# Side-chain replacements in a nanobody directed at a DUF6385 protein

The starting design was a 112-residue nanobody (VHH) modelled against a DUF6385 domain-containing protein from Brockia lithotrophica, whose sequence here may represent a single domain. All structures and outcomes below were computed, not measured.

Target sequence: MRKTWRRPKCWPACRRPRIWPTIVWNVLPPFCLGPAFHEEFFPNVSVTYERLELLAQRTALDTMYSYAVVNRGEAPVVAQVEISPDGVHYAPDESISVQPHTTGVLVPKRYLRYTRLVLRTLQPAQMSLVDVYFQAQTRMQTDR

Starting nanobody: EVQLVESGGGLVQAGGSLRLSCVASGIDIKNLVMAWYRQPPGNERDWVATIGVDGTGYADSVKGRFTVSRDNAKNTLYLQMNSLEPEDTATYYCWDDFFDIWGQGTLVTVSS

This is the structural model for those sequences.
């Protein structure tokens, strides 16, 4: 059915105006109202003194996003946000230390098209185990 | 260009103290992971201390005697070395995780 393929990823917040003529709306995409949520989960990440770069997120359309780091291990973990305009050239942003058996939340101070989290311990002999959540809210263009 | 320049090394008697400085240029060190390493004569480079934004780590051989710190206004990393022992004799290097850049080193000699 044409109705299903004309609904973009702004599900389920998208609605068609019911009071407008069908002819007008048969050629227009559904209007989306409001933000959309997206996330990525990195479970069971082994963190050592060696720099570990998690897979970058495309953050160009995100109005808000955070990393949460759940430290399930016995060593403090440093979490460093890095941002990039092109996915190749990165600059450092905010960082936190997450103590053993705690959860740290990191909100970047600035953002660009790409964002990644970098993890490490503070001492060469230390390791830890973390779960990392990236969670973001976008603003879908609904009227413009 | 990003550069790290160490200073403050010298000759000191055992039991004495020194403070090393690492001045960074070309980058703001405020949120970076940085470290001090040392290379004793004829040996490999050994880890001494690491500083992140909120935490520090020390090698067992220096814990309680050395303190790493950072002055963001001066863009400078410090290593305060107290109760120095002859085993602390080495060239001390400043390191930055983000660029993987090393300074030129500053020599510390601890005499008996």
């Amino acid at each position: 059915m044409r109705k299903t393929w004309r609904r973009p990823k702004c599900w389920p917040a998208c609605r068609r105006p019911r009071i407008w003529p069908t002819i007008v709306w048969n050629v227009l995409p559904p209007f989306c109202l409001g933000p959309a949520f997206h996330e990525e989960f990195f479970p069971n990440v082994s963190v050592t003194y060696e720099r570990l770069e998690l897979l970058a997120q495309r953050t160009a359309l995100d109005t808000m996003y955070s990393y949460a780091v759940v430290n399930r291990g016995e060593a403090p973990v440093v979490a460093q946000v890095e941002i990039s305009p092109d996915g190749v050239h990165y600059a450092p942003d905010e960082s936190i230390s997450v103590q053993p058996h705690t959860t740290g939340v990191l909100v970047p101070k600035r953002y660009l098209r790409y964002t990644r989290l970098v993890l490490r311990t503070l001492q060469p002999a230390q390791m830890s185990l973390v779960d990392v959540y990236f969670q973001a809210q976008t603003r879908m263009q609904t009227d413009r | 260009e990003v550069q790290l320049v160490e200073s403050g090394g010298g000759l000191v008697q055992a039991g004495g103290s020194l403070r090393l400085s690492c001045v960074a240029s070309g980058i703001d060190i405020k949120n970076l992971v940085m470290a001090w390493y040392r290379q004793p004569p004829g040996n490999e480079r050994d880890w001494v201390a690491t500083i992140g934004v909120d935490g520090t780590g020390y090698a067992d051989s220096v814990k309680g005697r050395f303190t790493v710190s950072r002055d963001n206004a001066k863009n400078t990393l410090y290593l305060q070395m107290n109760s120095l022992e002859p085993e602390d004799t080495a060239t001390y290097y400043c390191w930055d995780d983000f660029f993987d850049i090393w300074g030129q080193g500053t020599l510390v000699t601890v005499s008996s």

Residues are numbered sequentially along each chain, not by an antibody scheme.

The nanobody sat against the target's strands and adjoining loops. In CDR1, N31 hydrogen-bonded to target D93 and S95, L32 met target P92, and V33 met target R120, while K30 lay near the like-charged target K109. In CDR2, T50 engaged target Y49 and L122, and V53 rested on target S95 and I96. In CDR3, D97 formed salt bridges with target R51 and R120, W95 lay against R120, and F98 covered target E82 and Y90 through P92. Framework residues Y37 and W47 reached target Y49 and Q123/P124, respectively.

Every replacement was made in the nanobody, and each mutant was compared with the current lead, initially the starting design.

## 1. V53Q/G57R

Predicted affinity was far lower for V53Q/G57R, and the starting design was kept. In CDR2, V53 had rested on target S95 and I96, while G57 only grazed target L122 and Q123. The mutant could not be placed reliably, so its contacts are unknown. Longer, polar side chains may fit poorly here, but neither replacement was tested alone.

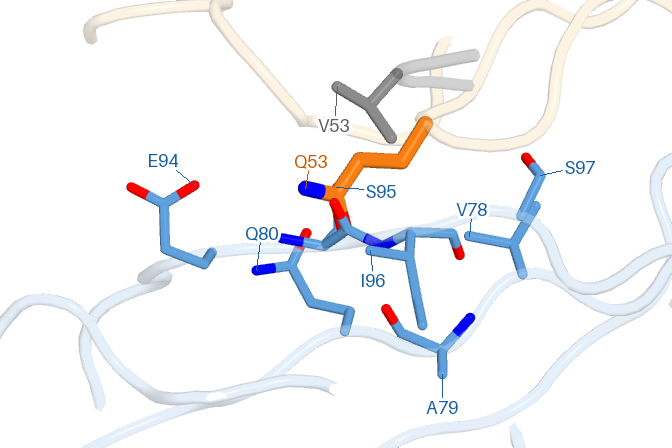
V53Q, laid onto the earlier design's pose near target S95, I96 and S97, with the old side chain gray, the new one orange and target residues blue. Here and below, any dashes link polar atoms that lie close in one sampled model; a bond that most other predictions lack is treated as absent in the text.

## 2. G55I

G55I came out ahead in the prediction and became the current lead. This CDR2 glycine had made only marginal contact with target S97 and L122, whereas isoleucine settled against both and against V78. Nanobody V33 also reached V78, although T50 lost its hydrogen bond to target Y49. The branched side chain probably helped by covering nonpolar surface that glycine left open.

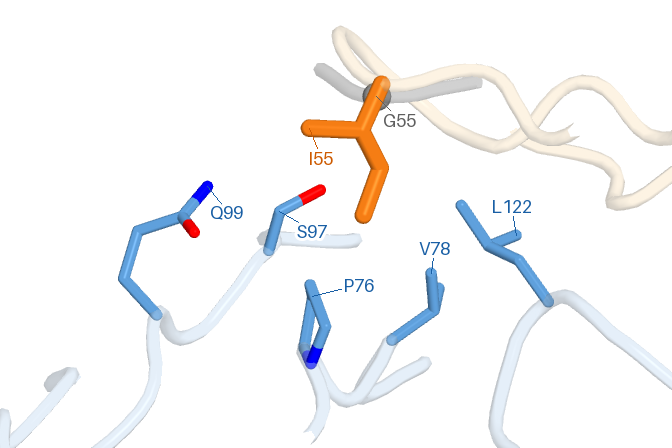
G55I with target V78, S97 and L122.

## 3. D97E

The modelled interaction got weaker with D97E, which was dropped. Glutamate kept this CDR3 position's salt bridges to target R51 and R120, but its longer reach brought it near the negatively charged target E82. Nanobody V33 also lost contact with target V78. Aspartate may suit the site because it serves the arginines while avoiding that repulsion.

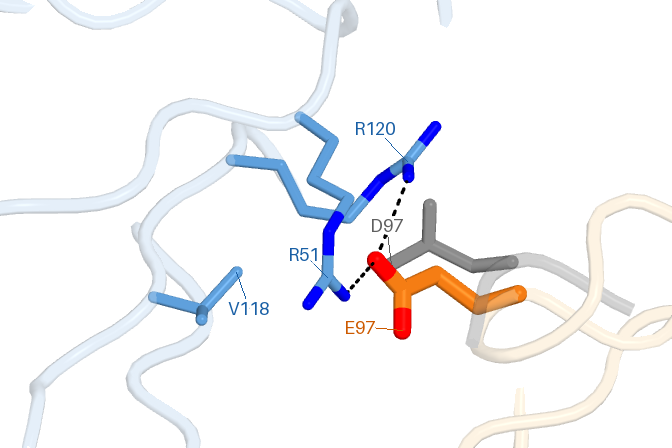
D97E with target R51, V118 and R120.

## 4. N31Y/G57L

N31Y/G57L underperformed in silico and was not retained. In CDR1, tyrosine gave up the hydrogen bonds N31 had made to target D93 and S95. It instead lay against target P92, D93 and R110, with a backbone hydrogen bond to Q80. L57 met target S97 and L122.

The whole nanobody shifted, gaining some contacts but separating V33 from target R120 and W47 from target P124, and breaking the T50 hydrogen bond to the target L122 backbone. The added bulk may have forced a less favorable fit, though either replacement could be responsible.

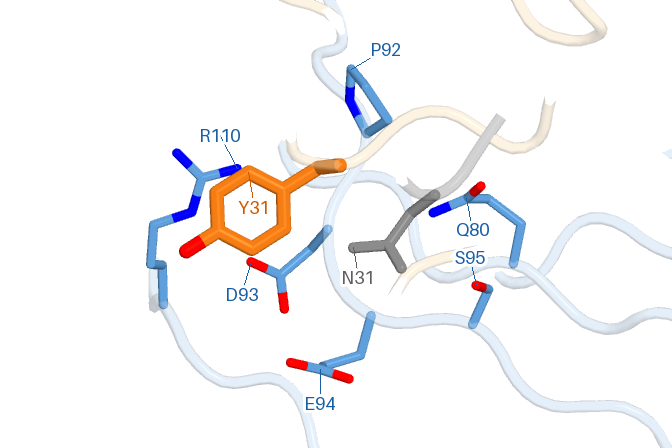
N31Y with target Q80, P92, D93, S95 and R110.

## 5. A35S/I55L

A35S/I55L was expected to hurt binding, so the current lead stood. At the end of CDR1, serine added a hydrogen bond to target Y49, which alanine had scarcely reached. L55 kept target S97 and L122 but exchanged V78 for P76. The new hydrogen bond may have been too little to offset the altered packing, although the two effects were not separated.

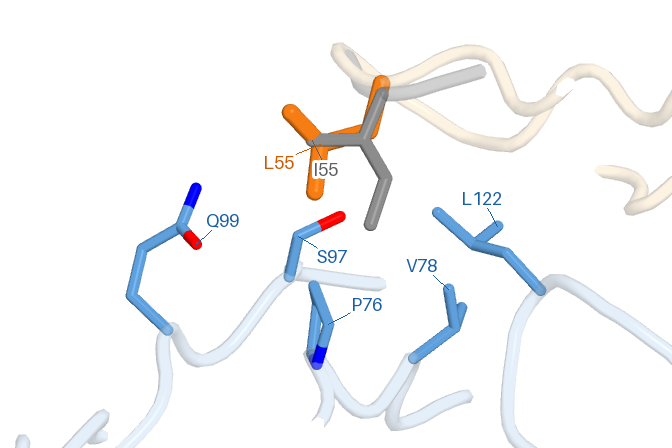
I55L with target P76, V78, S97 and L122.

## 6. Y58I

Y58I raised predicted affinity and was carried forward with G55I. Tyrosine and isoleucine at this CDR2 position both made only glancing contact with target Q123, so the contacts do not explain the gain.

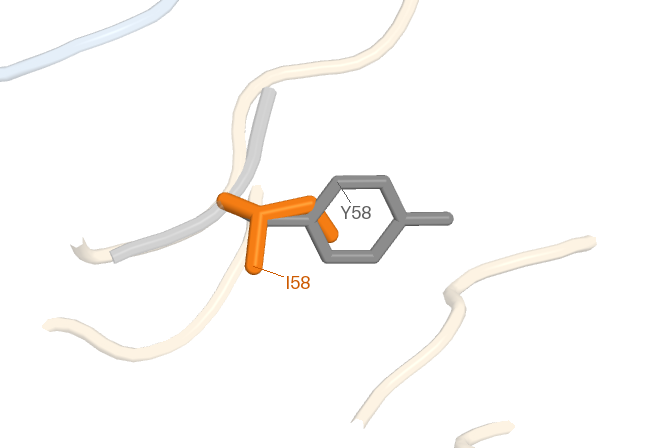
Y58I, with no target residue close enough to be drawn.

## 7. G52Y

G52Y came out far behind in the prediction and was discarded. The CDR2 glycine had been just within reach of target V78 and L122, and the mutant yielded no dependable binding pose. An aromatic ring was probably too large for the space, though the loop may also have resisted the loss of glycine's flexibility.

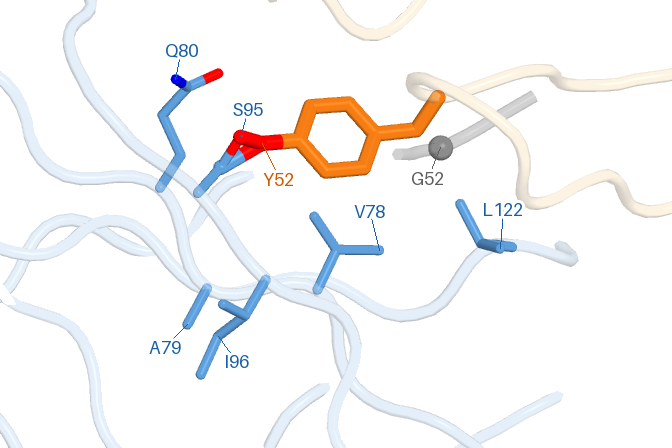
G52Y with target V78, Q80, I96 and L122.

## 8. V33T/G52A

With V33T/G52A, the modelled interaction got stronger, and both replacements joined the current lead. T33 retained valine's contact with target R120 but not with V78, which the new A52 methyl group now met. Threonine has nearly the shape of valine, and its hydroxyl may suit the surroundings of an arginine. Neither replacement can be credited alone, but position 52 evidently tolerated a small side chain, pointing to bulk as the problem with tyrosine.

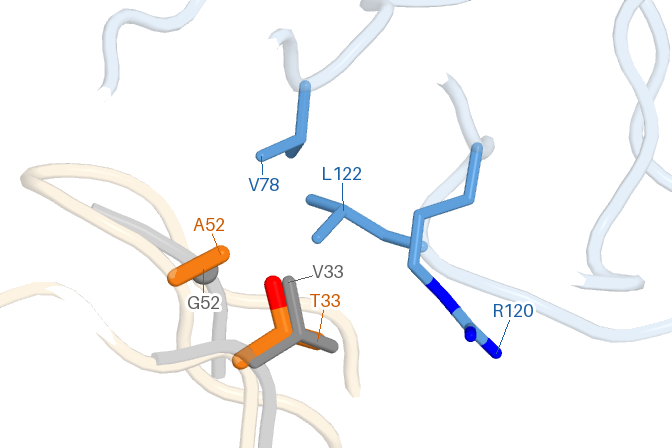
V33T and G52A with target V78, R120 and L122.

## 9. D97W/F98H

D97W/F98H heavily underperformed in silico and was rejected. W97 lay against target R51, V118, L119 and R120 but could not reproduce aspartate's salt bridges. H98 hydrogen-bonded to target E82 and lost phenylalanine's packing across E82, Y90, A91 and P92. CDR3 thus surrendered both charge pairing and a broad aromatic contact, and either loss could have driven the result.

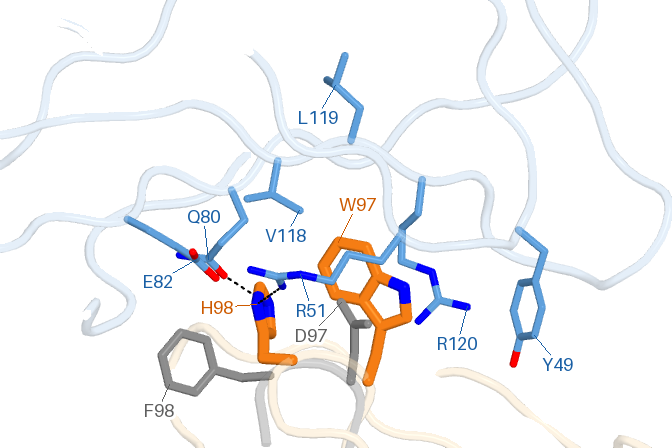
D97W and F98H with target R51, E82, V118, L119 and R120.

## 10. T33S/I55V

Predicted affinity was lower with T33S/I55V, leaving the current lead unchanged. Each replacement removed a carbon. S33 only brushed target V78 and R120, where threonine had sat firmly against R120, while V55 preserved the contacts with target S97 and L122. Nanobody D97 gained packing against target R51. The looser fit at position 33 was a plausible cause, but this mutant did not isolate it.

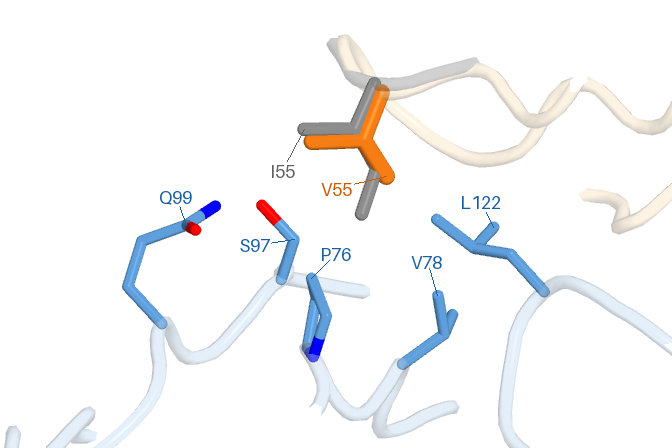
I55V with target V78, S97 and L122.

## 11. G57S

G57S left predicted affinity about the same and was not adopted. Unlike glycine, serine made firm contact with target L122 and hydrogen-bonded to Q123. The cost of stripping water from these polar groups may have cancelled the benefit.

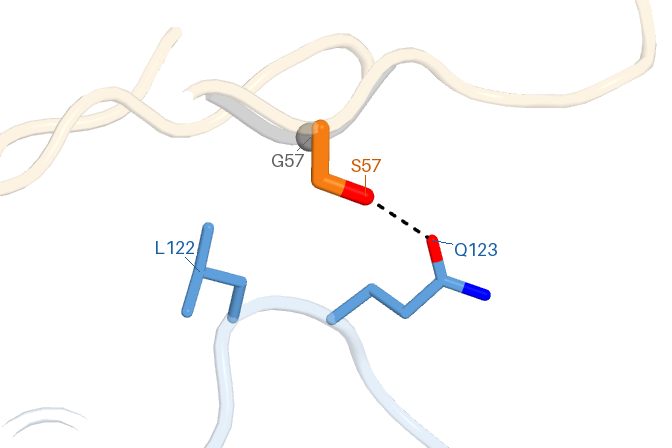
G57S with target L122 and Q123.

## 12. N31P

N31P came out level in the prediction, so asparagine stayed. Proline lost the side-chain hydrogen bond to the target D93 backbone, gained contact with target P92, and kept the backbone hydrogen bond to target S95. The bond to D93 therefore appeared replaceable.

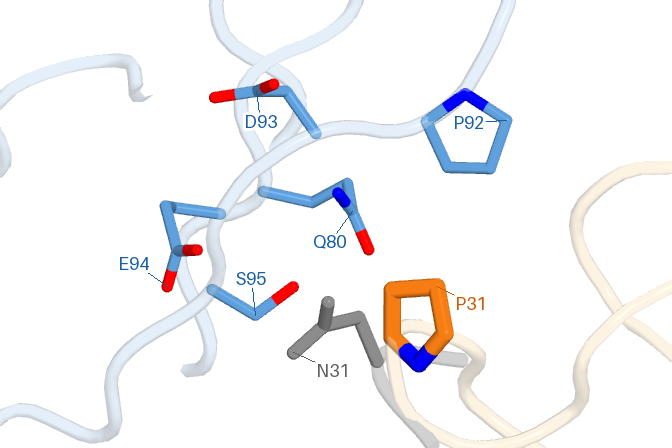
N31P with target P92, D93 and S95.

## 13. G57A/F99T

G57A/F99T outperformed the current lead in silico and replaced it. A57 nestled against target L122 and Q123, which glycine had only skimmed. Position 99, in CDR3, had no persistent target contact as either phenylalanine or threonine. A methyl group could fill the gap at 57 without serine's desolvation cost, but an indirect effect of F99T could not be excluded.

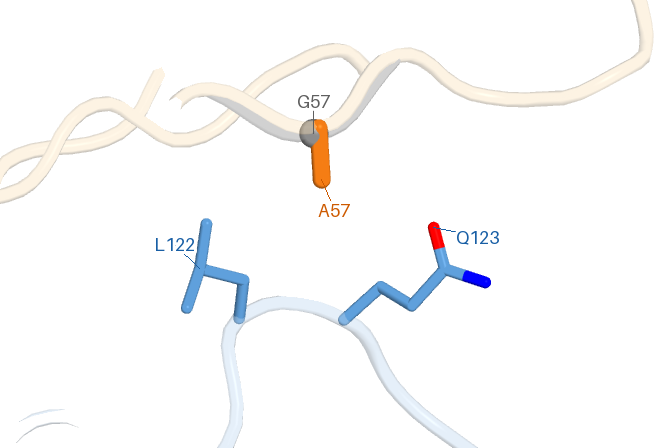
G57A with target L122 and Q123.

## 14. I55V

On its own, I55V made no clear difference to the modelled interaction, and isoleucine was retained. Both residues contacted target S97 and L122, and both branch at the beta carbon. This suggested that T33S had caused the decline in mutant 10, although the background had since changed.

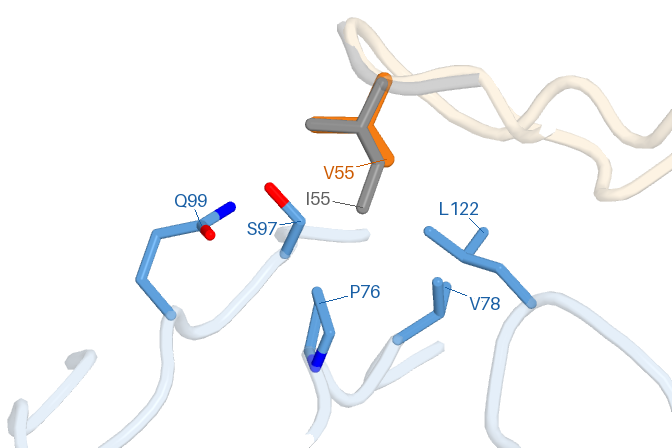
I55V with target P76, S97 and L122.

## 15. I55F

I55F was expected to hurt binding severely and was set aside. Phenylalanine kept target L122, lost S97, and extended toward P76 and Q99. Since valine and isoleucine performed alike, the site seemed to favor a compact, branched shape over greater hydrophobic bulk.

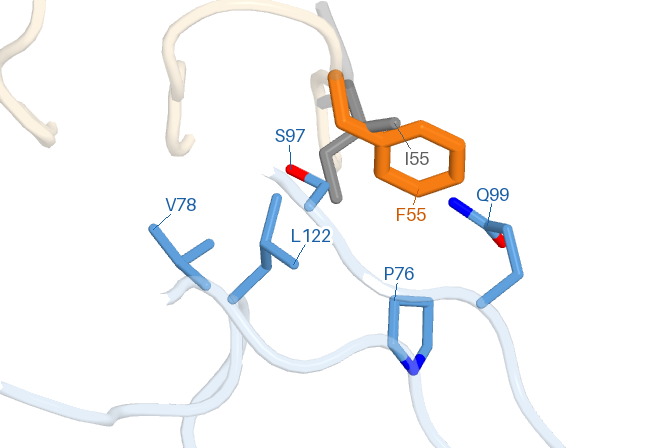
I55F with target P76, S97, Q99 and L122.

## 16. N31S

Predicted affinity was essentially unchanged by N31S, which was not taken forward. Serine reproduced asparagine's hydrogen bonds to target D93 and S95. As with proline, a compact residue that preserved the backbone bond to S95 appeared sufficient.

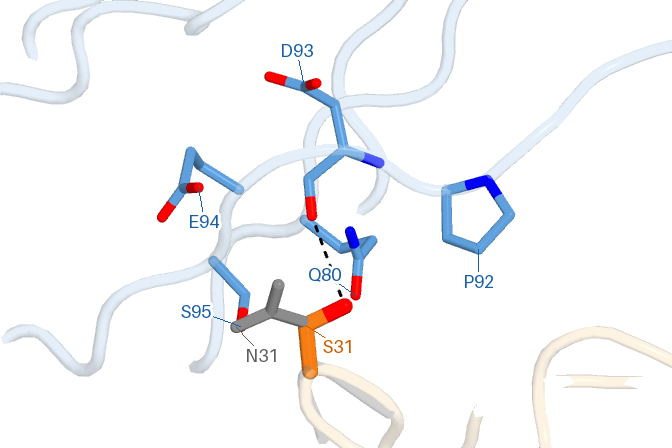
N31S with target D93, E94 and S95.

## 17. T50N/A57W

T50N/A57W fell far behind in the prediction, and the current lead held. In CDR2, T50 had lain against target L122 and hydrogen-bonded to its backbone, while A57 had met L122 and Q123. No credible pose emerged for the mutant. Tryptophan may have crowded this loop, or asparagine may have failed to match threonine's fit.

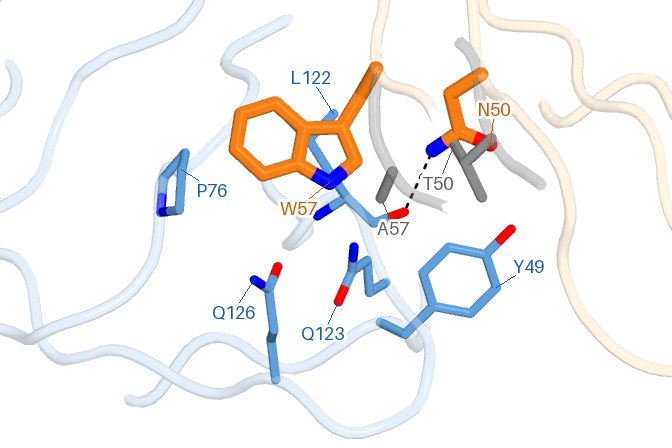
T50N and A57W with target Y49, L122 and Q123.

## Final design

The best design was mutant 13, carrying V33T/G52A/G55I/G57A/Y58I/F99T. Its predicted affinity was far higher than that of the starting design, and its interface was modelled with confidence. It also showed a hydrogen bond from nanobody D54 to target S97.

Final nanobody: EVQLVESGGGLVQAGGSLRLSCVASGIDIKNLTMAWYRQPPGNERDWVATIAVDITAIADSVKGRFTVSRDNAKNTLYLQMNSLEPEDTATYYCWDDFTDIWGQGTLVTVSS

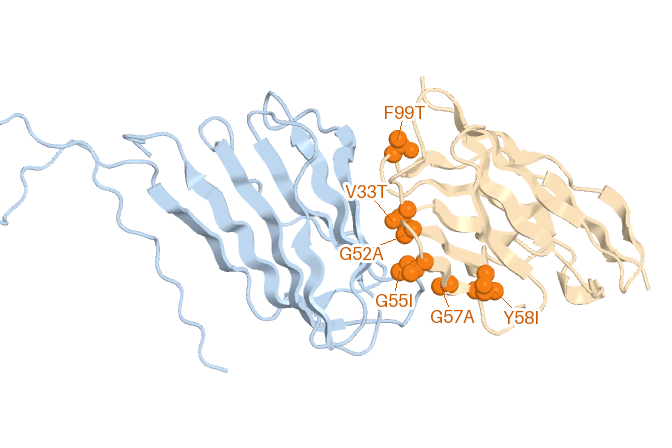
The whole final complex, with the target pale blue, the nanobody pale orange and side chains that differ from the start shown as orange spheres.

## What the predictions favor

The predictions favored close, modestly sized CDR2 packing around target V78, S97 and L122. Nanobody position 55 was best served by isoleucine or valine, and positions 52 and 57 by alanine, though each alanine arrived with another replacement. Isoleucine was preferred to tyrosine at 58 for reasons the contacts did not reveal.

Target R51 and R120 favored a short acidic residue at nanobody position 97, with T33 and W95 also lying against R120. The final interface retained aromatic F98 over target Y90 through P92, V53 on target S95 and I96, T50 on target L122, and framework Y37 and W47 on target Y49 and Q123/P124. Position 31 accepted asparagine, serine or proline, all of which kept the backbone bond to target S95.

The predictions argued against aromatic rings at 52 or 55, a longer acid approaching target E82, and exchanging the D97/F98 pair for tryptophan and histidine. Every mutant with a large residue at 57 also fell behind, although each carried a second replacement. An added hydrogen bond was not, by itself, a reliable sign of higher predicted affinity.